# Side-chain changes in a minibinder against a DUF309 protein

The site on this DUF309 domain-containing protein from Cyanophyceae posed a problem of mixed chemistry. Its largely helical surface set acidic and polar groups beside aromatic and aliphatic ones, so a partner had to cover nonpolar patches without stranding their polar neighbours. All structures were modelled, and every binding outcome was a prediction drawn from them rather than a measurement.

Target sequence: MDESLPPEFWQGINEFNQGEFYACHDTLEAIWIPSVGPEKQLYQGIIQIAVAIYHLSNQNWRGTVILMGEGLNRLRHYPDEFAELDIGQFREEIAELLEILQNLGAERIADFRWASTADTITNQHQTNDDNGQKVMRPRPIIQKAIPSLEN

Starting binder sequence: SAYEEFKRALEEFYERMKKRYSDPEIKKLVEEIKKSPEGKEELKRRLREELRKIFDAVMKFLDENPDEVSAEEYLELWDLLWDFYELVHEIIA

Co-folded model of the target and the binder:
């Protein structure tokens, strides 16, 4: 089990889920470089999505949508469960985020923000993107695959 | 254009790095360093630091020029960045 996944893989996943996207890219890059197996494109796809979100923090809409699209494309042929991750759910989450950002457009990138704990607690949400309001989304999370219950 | 100048500078740096590590004397030195675990780790650390500098330069350029680069040109810079990563792998391997 541990033989198929280097420890740095899980460090990179944890960094992604903590919003440490530069760190995530750096950690996964180190295992991406020597890898020769089917996981190589998975690493590159996650790296590109992490860097895309890093662009978003700098309000670089164009960099975000280009690289997020490329990263998503690298993940498209993986099974829904791969490397102990729920890749299917992650792809759906990223595709939804990408669609939202594309509809928002470069001129409105400053209206985008991640949902905060305060937003959740107060139950005060600005969810519409058609009226010039803030657009708010939770940060994406890479989840572990849930074992099948069919057997 | 700013993109063409930046890309050319990166391509020239890539070719210089590739030429440097293809030099038989440099190859011999690298192999001597890699004989010890401590030497290999230090070489890896130094080359990784260079990759971070290149990554940071590409990110800075793209952030400062978001509307001046086509989607194809943007991805060409990422492909060049991946070429640097592959070169470092060949050196360390």
């Amino acid at each position: 089990m541990d033989e198929s996944l280097p420890p740095e893989f899980w460090q990179g996943i944890n960094e992604f889920n903590q919003g440490e996207f530069y760190a995530c890219h750096d950690t996964l890059e180190a295992i991406w470089i020597p890898s020769v197996g089917p996981e190589k494109q998975l690493y590159q796809g996650i790296i590109q999505i992490a860097v895309a979100i890093y662009h978003l923090s700098n309000q670089n809409w164009r960099g975000t949508v280009i690289l997020m699209g490329e990263g998503l494309n690298r993940l498209r042929h993986y099974p829904d469960e791969f490397a102990e991750l729920d890749i299917g759910q992650f792809r759906e989450e990223i595709a939804e985020l990408l669609e939202i950002l594309q509809n928002l457009g470069a001129e409105r990138i400053a209206d985008f923000r991640w949902a905060s704990t305060a937003d959740t607690i107060t139950n005060q949400h600005q969810t519409n993107d058609d009226n010039g309001q803030k657009v708010m989304r939770p940060r994406p999370i890479i989840q572990k695959a849930i074992p099948s219950l069919e057997n | 254009s700013a993109y063409e100048e930046f890309k050319r500078a990166l391509e020239e740096f890539y070719e210089r790095m590739k030429k440097r590590y293809s030099d038989p004397e440099i190859k011999k030195l690298v192999e001597e360093i890699k004989k010890s675990p401590e030497g290999k780790e230090e070489l890896k650390r130094r080359l990784r630091e260079e990759l971070r500098k290149i990554f940071d330069a590409v990110m800075k350029f793209l952030d400062e020029n978001p509307d001046e680069v086509s989607a194809e040109e943007y991805l060409e810079l990422w492909d060049l960045l991946w070429d640097f990563y592959e070169l470092v792998h060949e050196i360390i391997a």

The 93-residue binder met the target mainly through helices 3 and 4. Each mutant was compared with the reference, the best design up to that point.

## 1. Trp78Asp

Trp78Asp was predicted to strengthen binding. In binder helix 4, the tryptophan had rested against target Val51 and Leu67, whereas aspartate formed a hydrogen bond to target Gln48. A small polar group may have fitted beside that amide more comfortably than a bulky indole. The mutant became the reference.

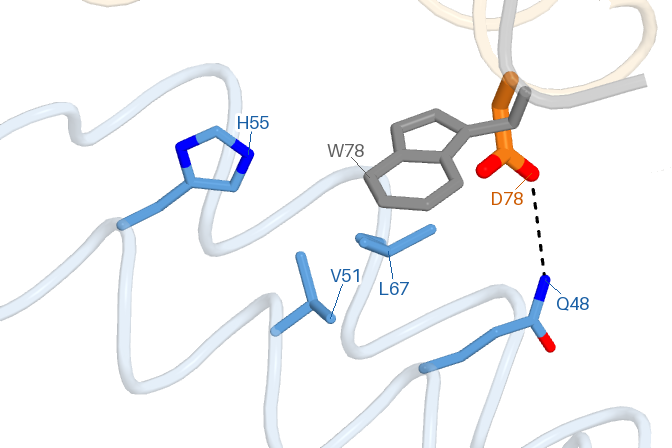
Trp78Asp near target Gln48, Val51, His55 and Leu67, with the old side chain gray, the new one orange and target residues blue. Throughout, dashed lines are the polar contacts of just the one model drawn; the text counts only contacts that most of the models share.

## 2. Phe55Met

Phe55Met left the binder far less potent in the prediction. The helix 3 phenylalanine had nestled among target Tyr22, His25 and Val51, and with methionine no reliable complex emerged. A flexible chain probably could not replace a flat ring against these aromatic neighbours. Phe55 was retained.

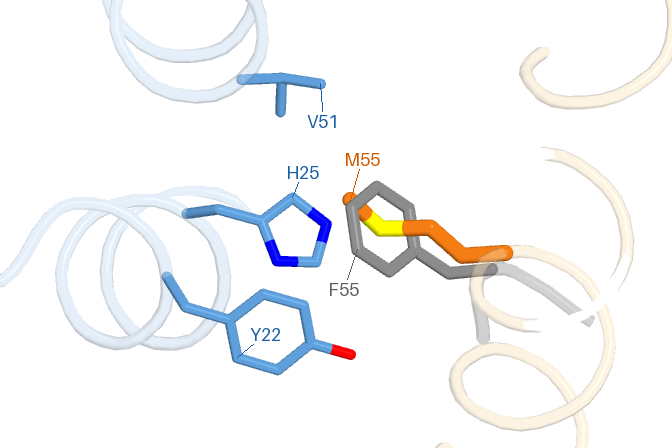
Phe55Met with target Tyr22, His25 and Val51.

## 3. Arg48Glu

The computed effect of Arg48Glu was strongly unfavorable. From helix 3, arginine had formed salt bridges with target Asp26 and Glu29, hydrogen-bonded to the Asp26 backbone and touched Ala30. Glutamate met only target Ile33, and binder Asp56, Leu62 and Asp63 also lost packing contacts. Charge reversal beside the acidic patch presumably replaced attraction with repulsion, and the change was discarded.

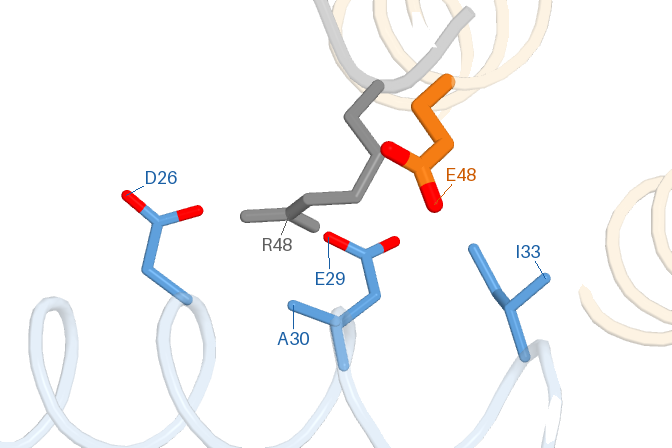
Arg48Glu with target Asp26, Glu29, Ala30 and Ile33.

## 4. Tyr74Arg

Tyr74Arg seemed, in the model, to hurt binding severely. The helix 4 tyrosine had hydrogen-bonded to target His55 and lain across His55, Gly63, Ile66 and Leu67. The mutant could not be placed with confidence, perhaps because a charged, flexible side chain suited this mostly nonpolar patch poorly. Tyr74 stayed.

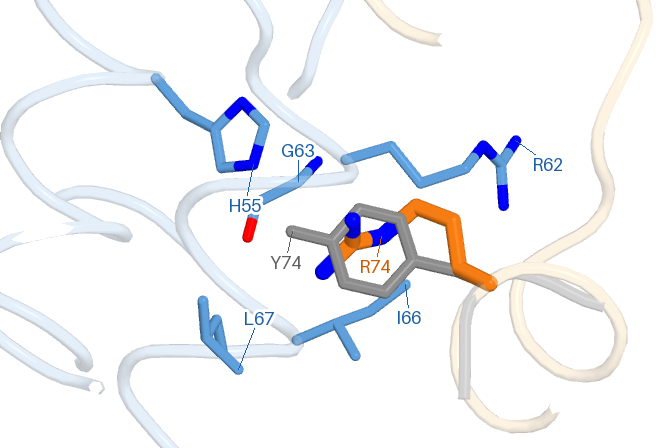
Tyr74Arg, laid onto the earlier design's pose, with target His55, Gly63, Ile66 and Leu67.

## 5. Arg48Lys

On this prediction, Arg48Lys would make binding much weaker. Lysine preserved the positive charge in helix 3, yet gave no dependable binding mode. Charge alone therefore appeared insufficient: arginine's broad guanidinium can donate hydrogen bonds in several directions, which may have let it engage target Asp26 and Glu29 together. The reference was unchanged.

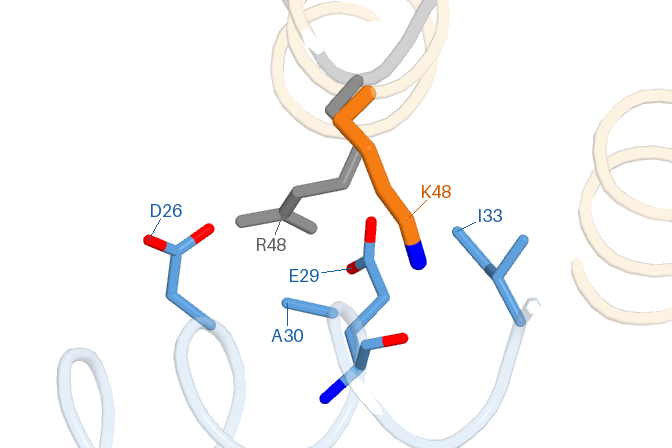
Arg48Lys, laid onto the earlier design's pose, with target Asp26 and Glu29.

## 6. Arg48Trp

Arg48Trp was expected to render the binder far less potent. The model found no convincing arrangement of the complex. An uncharged indole could not reproduce the salt bridges to target Asp26 and Glu29, and its bulk evidently offered no compensation. Arginine was kept.

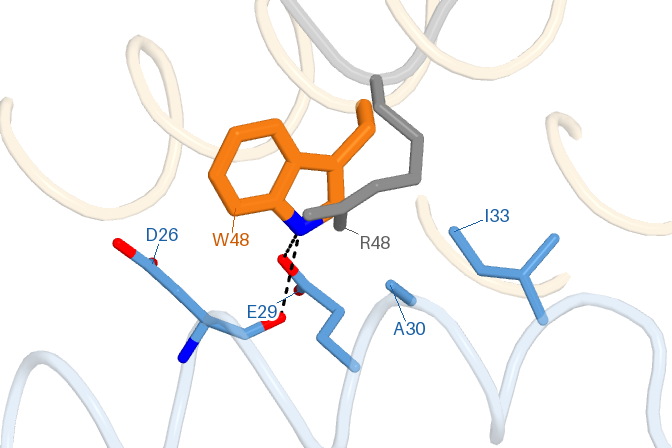
Arg48Trp with target Asp26, Glu29, Ala30 and Ile33.

## 7. Asp67Glu

The computed effect of Asp67Glu was favorable. This binder residue lay in the loop between helices 3 and 4, and neither acid made a persistent contact with the target. The change added a methylene and preserved the charge, but the contacts did not explain the gain. The mutant became the reference.

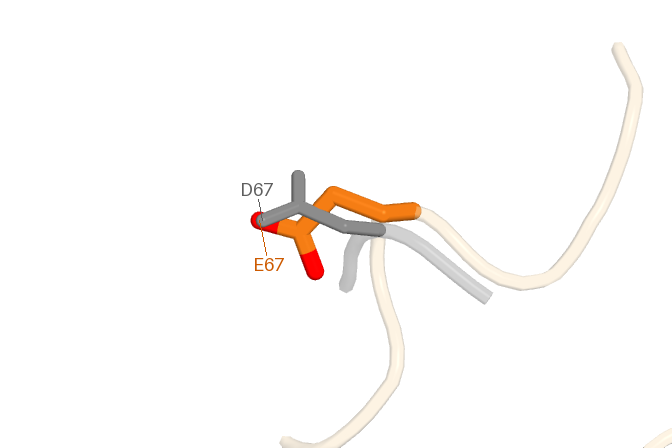
Asp67Glu, with no target residue close enough to be drawn.

## 8. Phe55Trp

Phe55Trp appeared to damage predicted binding badly. Although helix 3 kept an aromatic side chain, the complex could no longer be modelled reliably. The larger indole may have overfilled the space that phenylalanine occupied among target Tyr22, His25 and Val51. The change was dropped.

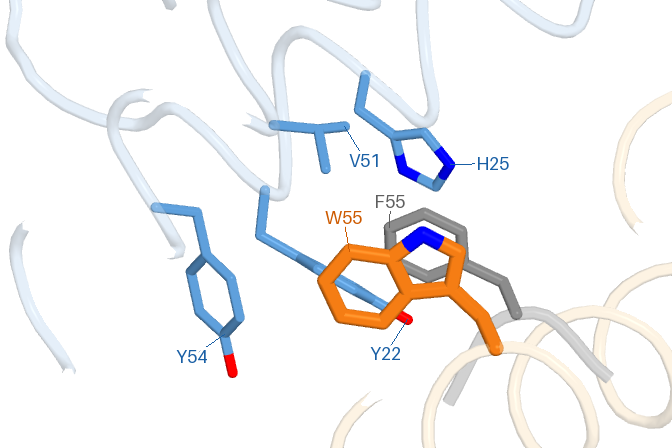
Phe55Trp with target Tyr22, His25, Val51 and Tyr54.

## 9. Asp78Leu

Asp78Leu was predicted to weaken binding greatly. Leucine could not keep the hydrogen bond from helix 4 to target Gln48, and no trustworthy pose resulted. Because the original tryptophan had been accommodated, hydrophobicity alone was an unlikely cause; leucine's branched shape, wholly without polar groups, may have fitted poorly. Asp78 remained.

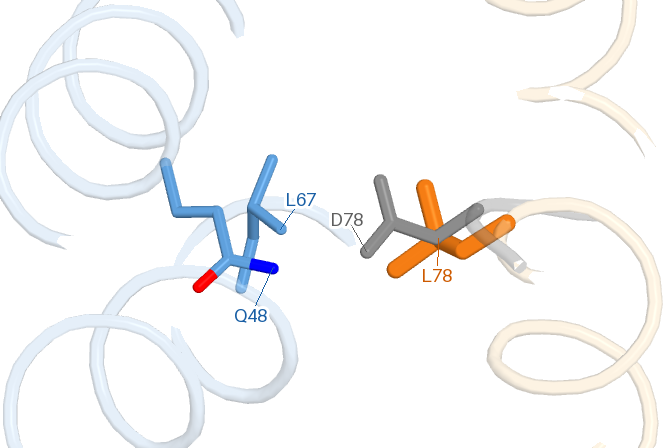
Asp78Leu with target Gln48 and Leu67.

## 10. Glu86Asp

Glu86Asp made the modelled binder less potent than the reference. The helix 4 glutamate had leaned against target Trp32, which the shorter aspartate only grazed, and binder Met59 lost its contact with target His55. Reduced reach may have contributed to the decline. Glu86 was retained.

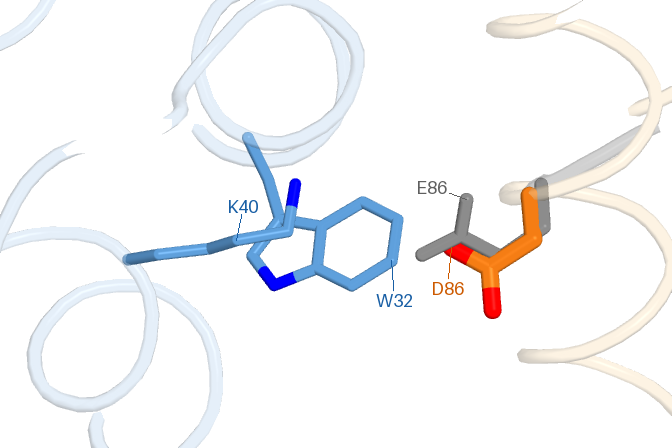
Glu86Asp with target Trp32 and Lys40.

## 11. Tyr85Arg

The predicted effect of Tyr85Arg on binding was favorable. In helix 4, tyrosine had hydrogen-bonded to target Glu29 and lain against Glu29 and Trp32. Arginine kept that packing and replaced the neutral hydrogen bond with a salt bridge, plausibly a better match for the acidic patch. The mutant became the reference.

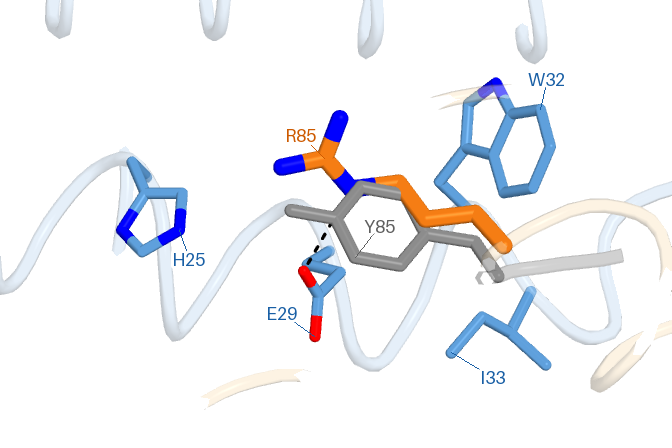
Tyr85Arg with target His25, Glu29, Trp32 and Ile33.

## 12. Asp78Asn

Asp78Asn seemed to matter little for computed binding. The helix 4 asparagine gave up the hydrogen bond to target Gln48 and only brushed Gln48, Leu67 and Glu70, while binder Ala71 lost contact with target Ile66. Small size and polarity thus appeared more important here than the charge or that particular bond. The reference kept Asp78.

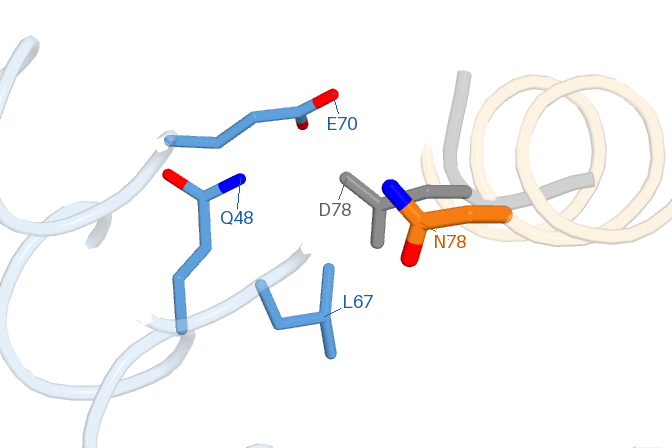
Asp78Asn with target Gln48, Leu67 and Glu70.

## 13. Phe55Asn

On this prediction, Phe55Asn would make binding weaker. Asparagine traded the ring's packing in helix 3 for a hydrogen bond to target His25. Binder Met59 shifted from target Val51 and His55 toward Tyr22, binder Leu62 lost target His55, and binder Ile92 reached target Ile33. The polar bond and rearrangement may have partly offset the missing ring, since the penalty was milder than with methionine or tryptophan. Phe55 stayed.

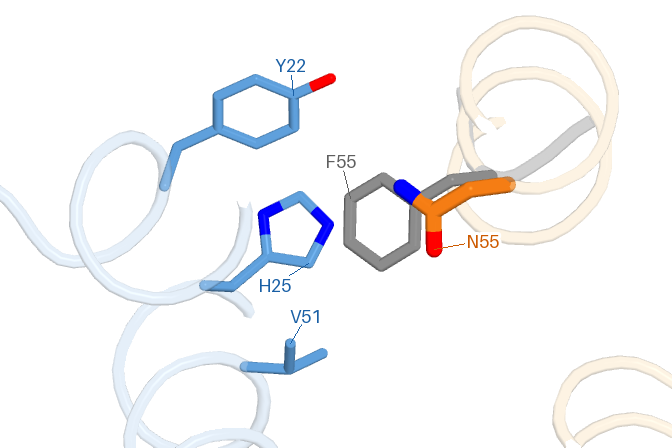
Phe55Asn with target Tyr22, His25 and Val51.

## 14. Glu86Arg

Glu86Arg left the binder about equally potent in the model. In this reference, the helix 4 glutamate only skimmed target Trp32, as did arginine; the bond between binder Asp78 and target Gln48 also disappeared. Tolerance of charge reversal, set against the earlier loss with aspartate, suggested that length mattered more than charge, although the backgrounds differed. The change was not adopted.

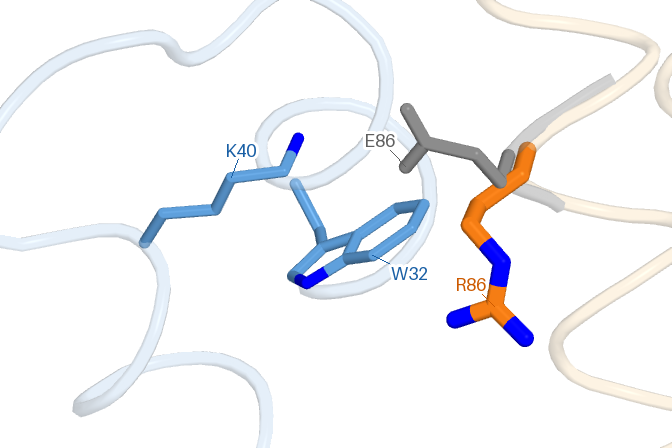
Glu86Arg with target Trp32 and Lys40.

## 15. Phe55Tyr

The computed effect of Phe55Tyr was strongly unfavorable. Tyrosine in helix 3 touched the same target residues as phenylalanine, namely Tyr22, His25 and Val51, so the contacts did not account for the loss. The added hydroxyl may have been crowded or buried without a partner. Phenylalanine was kept.

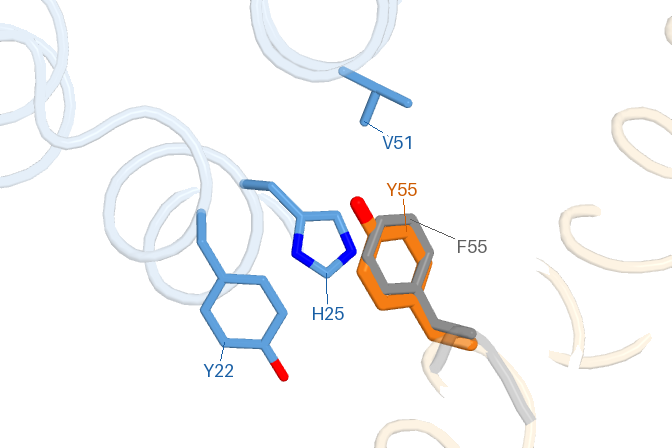
Phe55Tyr with target Tyr22, His25 and Val51.

## 16. Leu51Asn

Leu51Asn seemed to make little difference to predicted binding. The helix 3 leucine had rested against target Glu29, whereas asparagine made only glancing contact. That packing probably contributed little, and the reference was left as it stood.

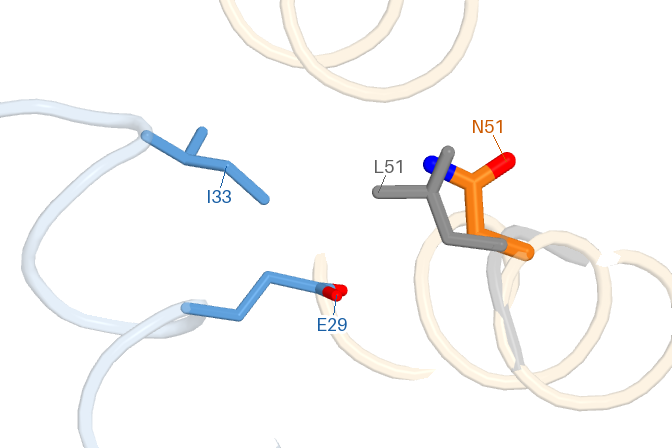
Leu51Asn with target Glu29 and Ile33.

## The final design

The best design was mutant 11, which combined Trp78Asp, Asp67Glu and Tyr85Arg. It was predicted to bind far better than the starting binder, and its interface was modelled with confidence.

Final binder sequence: SAYEEFKRALEEFYERMKKRYSDPEIKKLVEEIKKSPEGKEELKRRLREELRKIFDAVMKFLDENPEEVSAEEYLELDDLLWDFRELVHEIIA

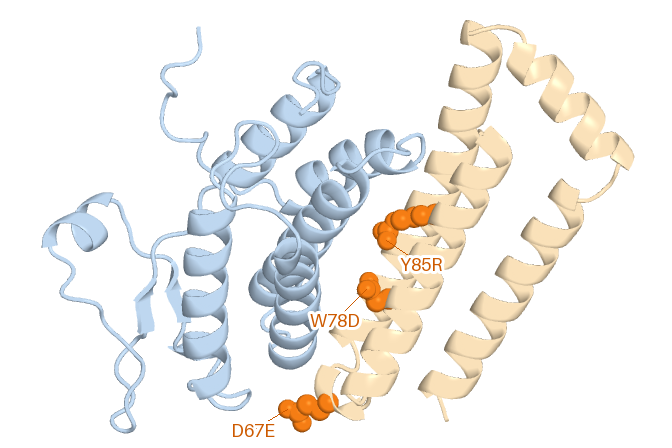
The final complex, with the target pale blue, the binder pale orange and the side chains that differ from the start as orange spheres.

## What the target favored

The predictions favored arginines at binder positions 48 and 85, facing the acidic patch of target Asp26 and Glu29. They also favored phenylalanine at 55 against target Tyr22, His25 and Val51, and tyrosine at 74 over target Gly63 and Ile66. Position 78, beside target Gln48, did best with a small polar residue. Position 86 accepted a long side chain of either charge, position 51 tolerated asparagine, and glutamate was preferred at 67 for reasons that remained unclear.

Binder Arg52, Met59, Asp63, Trp82 and His89 also contacted the target but were never varied, so their requirements were untested. The predictions argued against lysine, glutamate or tryptophan at 48, every tested replacement of Phe55, arginine at 74, leucine at 78 and aspartate at 86.